Scientist: The target is a DUF4878 domain-containing protein from Bacteroidota.

Target sequence: MKRTFILSLSLLMILACNDASSGYAKAEDAEEAGREFIRASLDGDYDKAKFFLYEDTTNTNLTLLDRWKRDYNSLSEEDKVGYKNASITALNILPVNDSIVNYTYTNTFKQKDTTTLKIVQIRGEWLVDFKDLH

Starting nanobody, numbered sequentially along the chain: DVQLVESGGGVVQPGGSLRLSCVASGYTGSIAGMGWYRQAPGKEREKVAHITSSGILIYADSAKGRFTISRDESKNTVYLQMNSLRPEDTAAYYCRAILFVFLVAYWGQGTLVTVSS

In silico complex, binder last:
Amino acid sequence: MKRTFILSLSLLMILACNDASSGYAKAEDAEEAGREFIRASLDGDYDKAKFFLYEDTTNTNLTLLDRWKRDYNSLSEEDKVGYKNASITALNILPVNDSIVNYTYTNTFKQKDTTTLKIVQIRGEWLVDFKDLH
Amino acid sequence: DVQLVESGGGVVQPGGSLRLSCVASGYTGSIAGMGWYRQAPGKEREKVAHITSSGILIYADSAKGRFTISRDESKNTVYLQMNSLRPEDTAAYYCRAILFVFLVAYWGQGTLVTVSS
């Protein structure tokens, strides 16, 4: 029972580990890109946030993400735990055009506040345009 | 705790001007952007203007050409210059700041702007 399942899982884990070591999966739509980026931000997961980040030609978004990382690292552990436990509520996902979506959300840590992310589609990939956070 | 303190509201005649100010203090980390929203009685709060840390300006259609947002980063202060004021601009005006940390917004308590003859 458990031993047979473990052997089957081990074989899958070996193959999955080889494939999984290549990175994260691309978002299938703007909602997923926004949600995964916000979750990464709440969790302090820089690598995941960077994966869903639109890297503009001036590196503005990456510079801003690096600033976010420094600010996150300066927080108390109590605050970090609070944000890791927070839930995300999407309030409005509004297509601006075929390539731009405004993702408006709130979270349970700072209730009644709303934030809007701009999410862009670049060559079929949905990514967060961090410099337009408002 | 983050504190946002607005000033500059008041009563003004149509066609007049006001300059709103908002000073941010008590925050940890860096401010990602600051802006102004307004809420008239019986209406939903609406965006007026926003300025990002990279200097991108966003205006509502109702503000374009009449209002100017600016920021003094050395003072952590955002301004809203409001010109050619109309009675429909009457509202409570709220300062909003977003911190990069957790992508969370904070609000001031508001300053009242009344445009009447």

All structures and changes in binding here are predictions, not measurements.

Round one makes R96Y and Y106I in the nanobody's CDR3. What happens?

Colleague: Predicted affinity falls. Arg96 hydrogen-bonds to the backbone of target Thr114, whereas tyrosine finds no stable partner. Position 106 only grazes the target with either side chain. The lost bond is a plausible cause, though the substitutions are not separated.

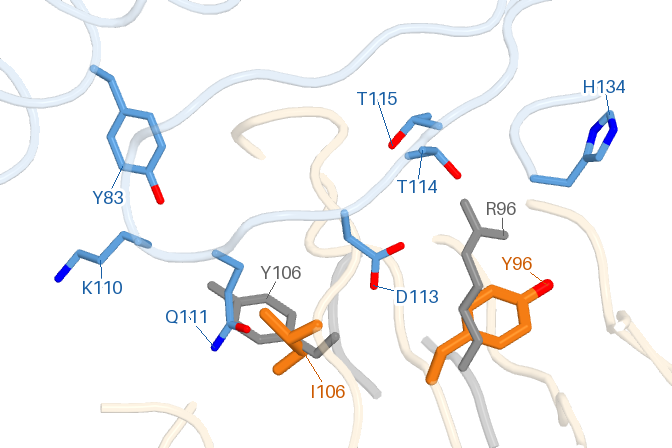
R96Y and Y106I near target Tyr83, Asp113 and Thr114, with old side chains gray, new ones orange and target residues blue. In every panel, a dashed line is a polar contact in that particular model; only those that persist from model to model count as bonds in the text.

Scientist: What about R96L with I98N, also in CDR3?

Colleague: The predicted effect is negative, though the complex is too uncertain to read new contacts. Leucine cannot make arginine's side-chain bond, and polar asparagine may be a poor replacement for Ile98, which rests against target Leu133 and His134.

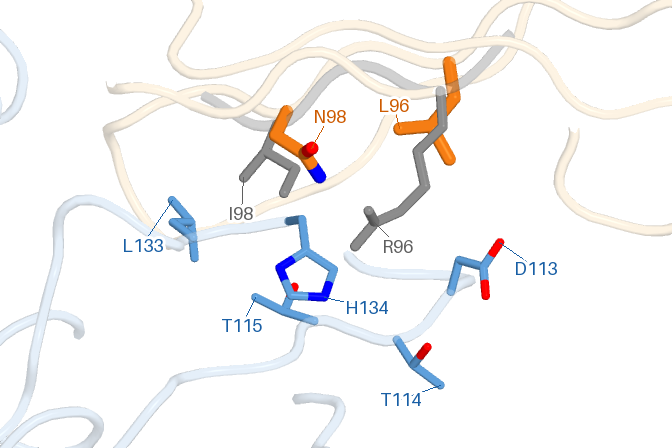
R96L and I98N beside target Thr114, Leu133 and His134.

Scientist: And I98F together with T52N in CDR2?

Colleague: This pair is expected to reduce affinity. Asn52 bonds to the backbone of target Lys131, which threonine only brushes. Phe98 keeps target Leu133 and trades His134 for Thr115. Meanwhile, the nanobody's Leu103 loses its contact with target Leu133 and its backbone bond to target Tyr105, so the larger ring may disturb CDR3.

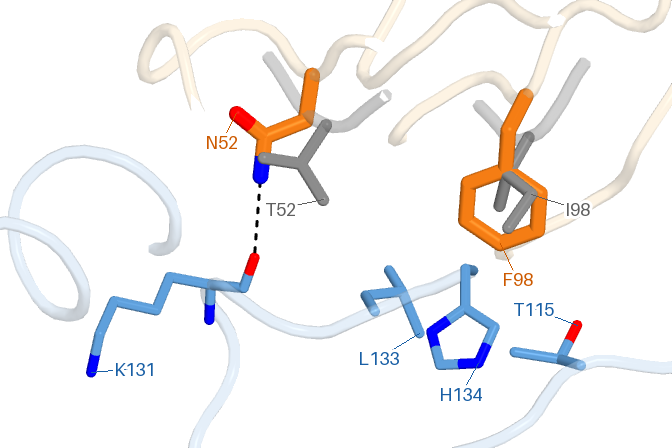
I98F and T52N with target Thr115, Lys131, Leu133 and His134.

Scientist: How does A105S in CDR3 fare?

Colleague: Predicted affinity is essentially unchanged, and the starting design remains the reference. Alanine sits against target Asp113, while serine hardly reaches it. The nanobody's Leu103 sheds the same contacts as in the previous round, so those losses alone need not be costly.

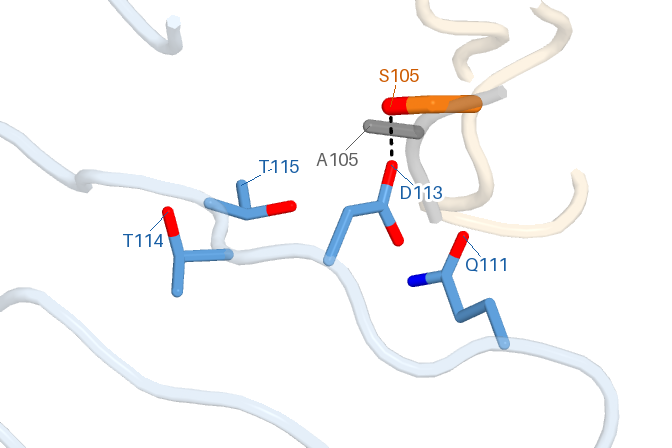
A105S near target Asp113 and Thr114.

Scientist: Next come S53A in CDR2 and L103Q in CDR3.

Colleague: Predicted affinity rises, and this becomes the reference. Ala53 settles against target Leu64, which serine only skims. Leu103 lies among target Phe37, Phe130 and Leu133. Glutamine gives up Phe37 but keeps the others, retains the backbone bond to target Thr115, and hydrogen-bonds to target Ser41 and Tyr105. The site seems to suit a nonpolar stem with a polar tip, although Ala53 may share the credit.

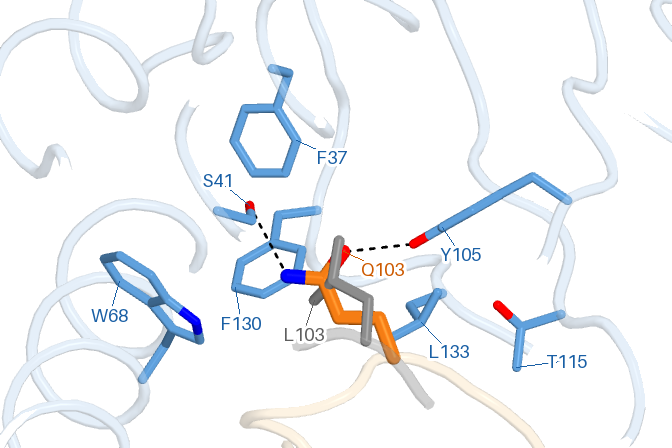
L103Q among target Phe37, Ser41, Tyr105, Phe130 and Leu133.

Scientist: From there, what do V104I and A105D do in CDR3?

Colleague: Predicted affinity decreases sharply. In the reference, Val104 contacts target Thr106 and Lys112, and Ala105 pairs backbone to backbone with target Asp113. Now the pose shifts, Ile104 meets target Tyr83 instead, and that pairing disappears, as does the bond from nanobody Gln103 to target Thr115. Repulsion between the new aspartate and target Asp113 could contribute.

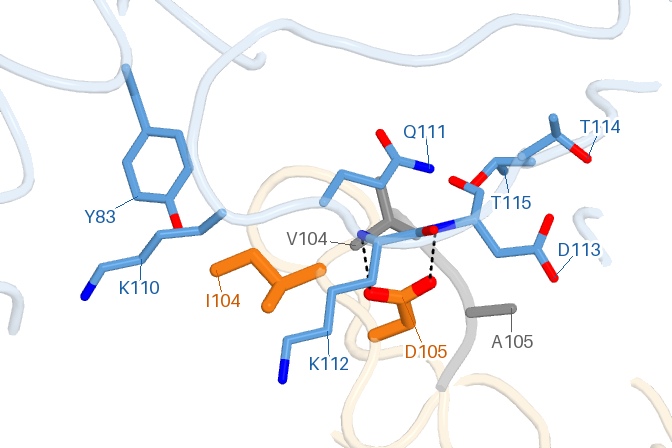
V104I and A105D near target Tyr83, Lys112 and Asp113.

Scientist: What about F100D, in the middle of CDR3?

Colleague: Predicted affinity falls. Phe100 nestles against target Leu64, Arg67 and Phe130. Aspartate touches target Trp68 instead and brings its negative charge close to target Asp71, and the nanobody shifts. Lost hydrophobic packing and charge repulsion probably both matter.

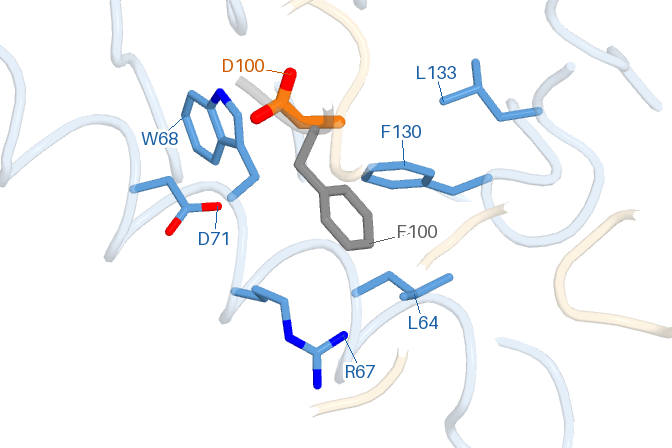
F100D among target Leu64, Arg67, Trp68, Asp71 and Phe130.

Scientist: And I98E with V104L, both in CDR3?

Colleague: The predicted effect is strongly negative, and no reliable arrangement of the complex emerges. In the reference, Ile98 fits against target Thr115, Leu133 and His134. A charge there may be hard to accommodate, but leucine could also spoil the fit of Val104 against target Thr106 and Lys112.

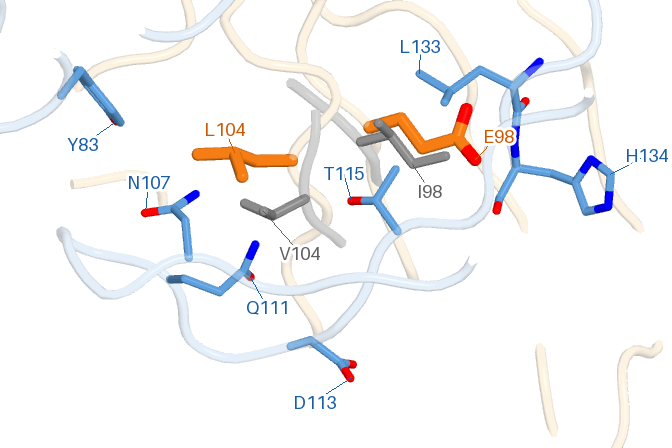
V104L and I98E with target Tyr83, Thr115, Leu133 and His134.

Scientist: What follows from R96K and V101L in the same loop?

Colleague: They are expected to reduce affinity. Here Arg96 bonds to the backbone of target His134, and lysine loses that bond despite keeping the charge. Leu101 retains valine's contacts with target Tyr72 and Leu75 but leaves Asp71. Either loss could be responsible.

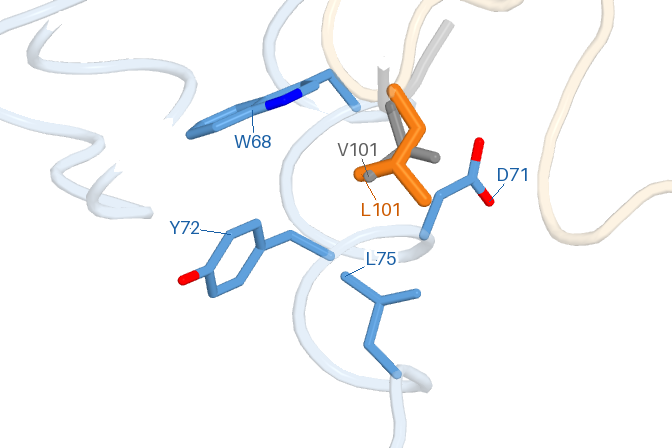
V101L beside target Trp68, Asp71, Tyr72 and Leu75.

Scientist: How about S30H in CDR1?

Colleague: Predicted affinity holds about steady, so the reference stays. Histidine gives up serine's side-chain bonds to target Arg67 and Asp71, but still leans on Arg67 and keeps the backbone bond to Asp71. Those side-chain bonds appear dispensable, or are offset by a new contact between nanobody Val101 and target Trp68.

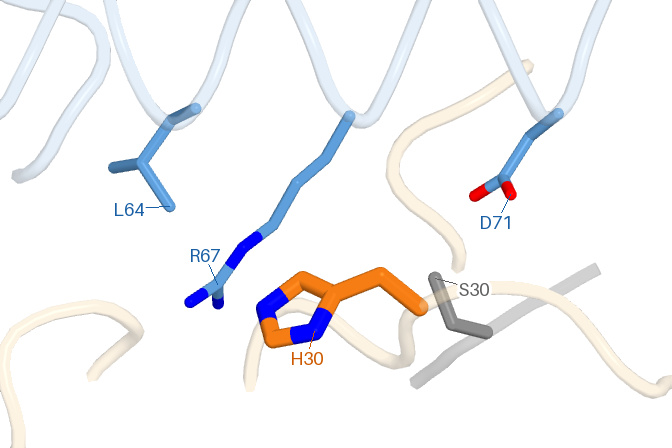
S30H near target Leu64, Arg67 and Asp71.

Scientist: What does A105E do in CDR3?

Colleague: Predicted affinity falls steeply. Glutamate reaches target Lys112 and bonds to the backbone of target Asp113, but alanine's backbone pairing is gone and the new charge sits near Asp113's own. Nanobody Gln103 also loses target Ser41 and Phe130. Since serine is tolerated and the aspartate design also fares poorly, negative charge is a likely problem, perhaps compounded by size.

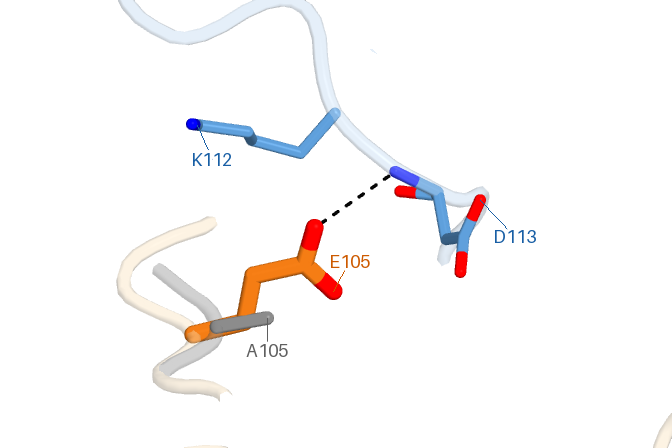
A105E beside target Lys112 and Asp113, with the old binder laid onto the new pose.

Scientist: And F100L in CDR3?

Colleague: Predicted affinity increases, making this the reference. Leucine keeps target Arg67 and Phe130 and exchanges Leu64 for Trp68. In CDR2, His50, Thr52 and Ser54 gain contacts with target His134, Asp132 and Lys131, respectively. Taken with the aspartate result, this suggests the site favors a hydrophobic side chain but needs no aromatic ring.

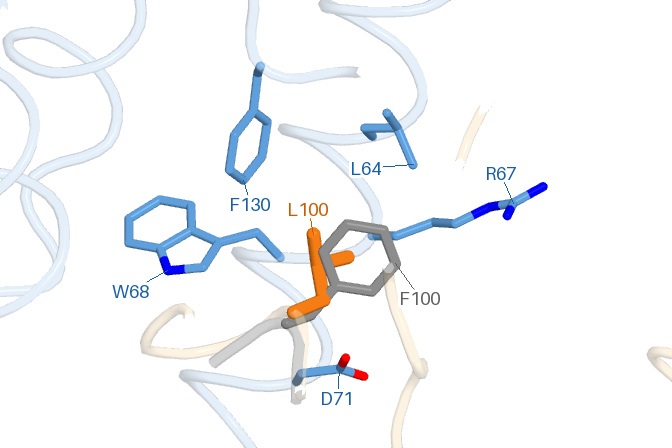
F100L among target Leu64, Arg67, Trp68 and Phe130.

Scientist: What happens with R96K and F102Y in CDR3?

Colleague: The predicted effect is negative. Lysine again fails to replace arginine's bond to the target backbone, here at Thr114. Phe102 lies among target Leu42, Tyr72, Leu75 and Tyr83, and tyrosine keeps only Tyr83. Its hydroxyl may fit poorly, but R96K appears in an earlier unfavorable pair and could explain the decline.

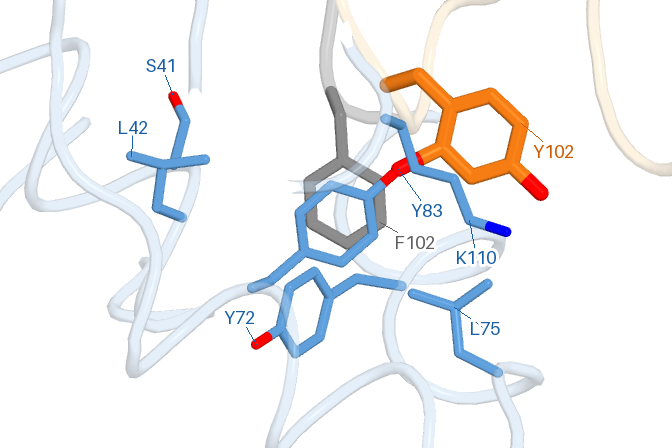
F102Y near target Leu42, Tyr72, Leu75 and Tyr83.

Scientist: And I98D with F102G, again in CDR3?

Colleague: Predicted affinity decreases greatly. Asp98 loses isoleucine's packing and only brushes target His134. Gly102 leaves the ring's site nearly untouched, and nanobody Val101 loses its hold on target Trp68. Both substitutions remove hydrophobic surface, so this round cannot apportion the effect.

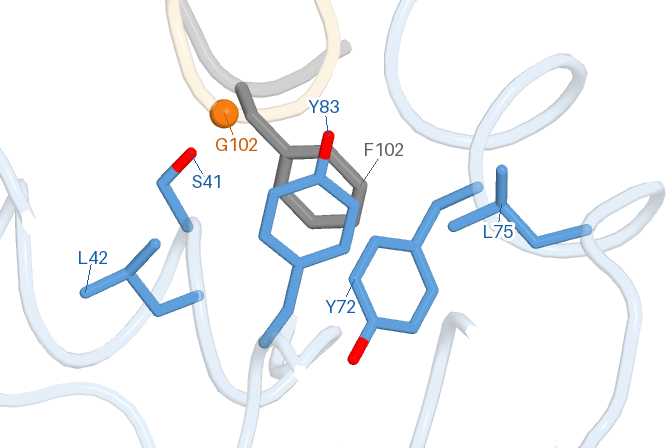
F102G with target Ser41, Leu42, Tyr72, Leu75 and Tyr83.

Scientist: How does S54T in CDR2 turn out?

Colleague: Predicted affinity falls. Serine rests against target Lys131, whereas threonine makes only glancing contact with it and target Thr60. Nanobody Thr52 also leaves target Asp132. The added methyl may keep CDR2 from sitting close.

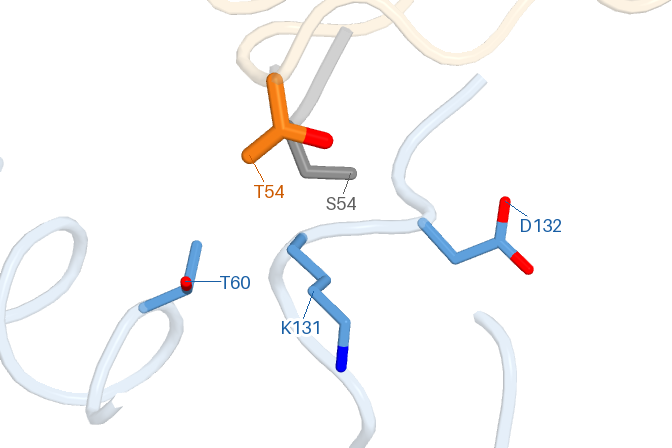
S54T near target Thr60, Lys131 and Asp132.

Scientist: What about S30N in CDR1 with F102G in CDR3?

Colleague: Together they are expected to enhance affinity, and both enter the reference. Asn30 preserves serine's bonds to target Asp71 and adds packing against it and Arg67. Gly102 gives up the ring's contacts but forms a backbone bond to target Asn107. Nearby, Val101 reaches target Tyr83, Gln103 lies against target Tyr105, and Ala105 pairs with target Asp113 again. Glycine may let the loop settle closer, though its share is not isolated. The earlier large loss with F102G now points more toward I98D.

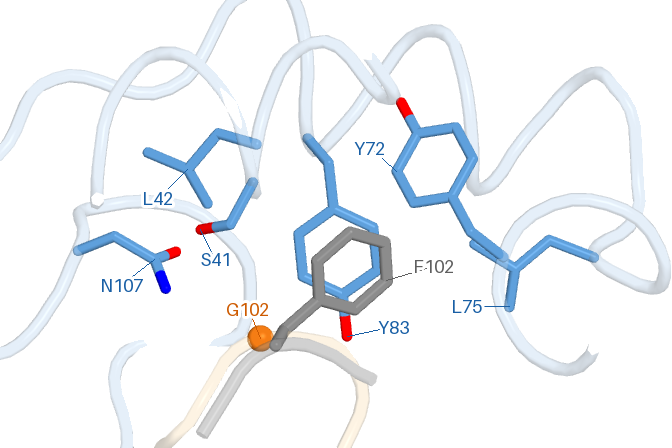
F102G beside target Tyr72, Tyr83 and Asn107.

Scientist: And G102L at that same position?

Colleague: Predicted affinity decreases. Leucine touches target Tyr83, but the backbone bond to target Asn107 disappears. Nanobody Val101 loses target Tyr83, and Gln103 no longer lies against target Tyr105. In this setting, glycine's flexibility or small size seems worth more than added hydrophobic bulk.

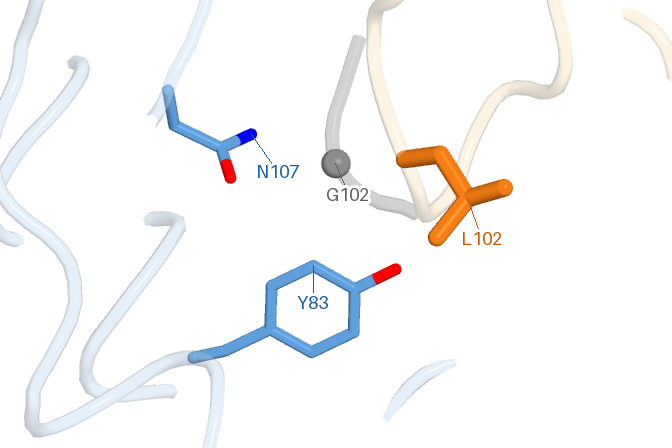
G102L beside target Tyr83 and Asn107.

Scientist: Which design comes out best overall?

Colleague: The one carrying S30N, S53A, F100L, F102G and L103Q. Its predicted affinity is far higher than the starting design's, and its interface is modelled with confidence.

Its sequence is: DVQLVESGGGVVQPGGSLRLSCVASGYTGNIAGMGWYRQAPGKEREKVAHITASGILIYADSAKGRFTISRDESKNTVYLQMNSLRPEDTAAYYCRAILLVGQVAYWGQGTLVTVSS

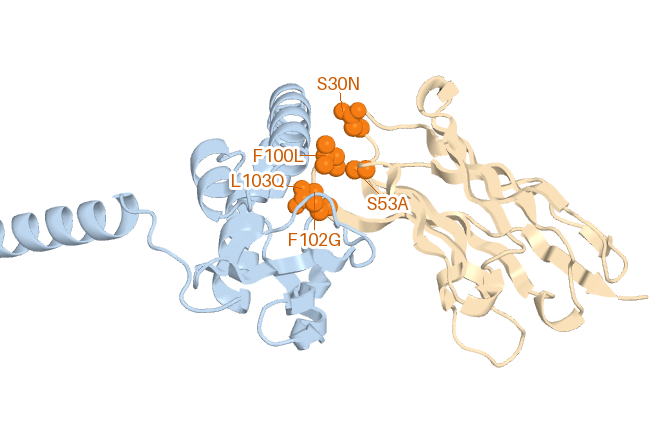
The whole final complex, with the target pale blue, the nanobody pale orange and side chains that differ from the start as orange spheres.

Scientist: So what does this target want from a binder?

Colleague: The predictions favor a CDR3 that combines aliphatic packing with hydrogen bonds. Ile98 covers target Thr115, Leu133 and His134. Leu100 and Val101 lie along the target helix bearing Leu64, Trp68 and Tyr72. Gly102, alongside Asn30, allows a backbone bond to target Asn107, and Gln103 offers an amide to target Ser41 and Tyr105. Arg96 reaches the target backbone at Thr114 and His134, while Val104 meets target Lys112 and a small, neutral residue at 105 suits target Asp113. Every design that replaces Arg96, Ile98, Val101 or Val104 fares worse, though always with another substitution present.

Outside CDR3, the predictions favor asparagine at 30 against target Arg67 and Asp71, and small residues at 53 and 54 against target Leu64 and Lys131. They argue against acidic side chains at 100 and 105, near the target's aspartates, and probably at 98. They also disfavor threonine at 54, and leucine at 102 once glycine has set the loop against the target.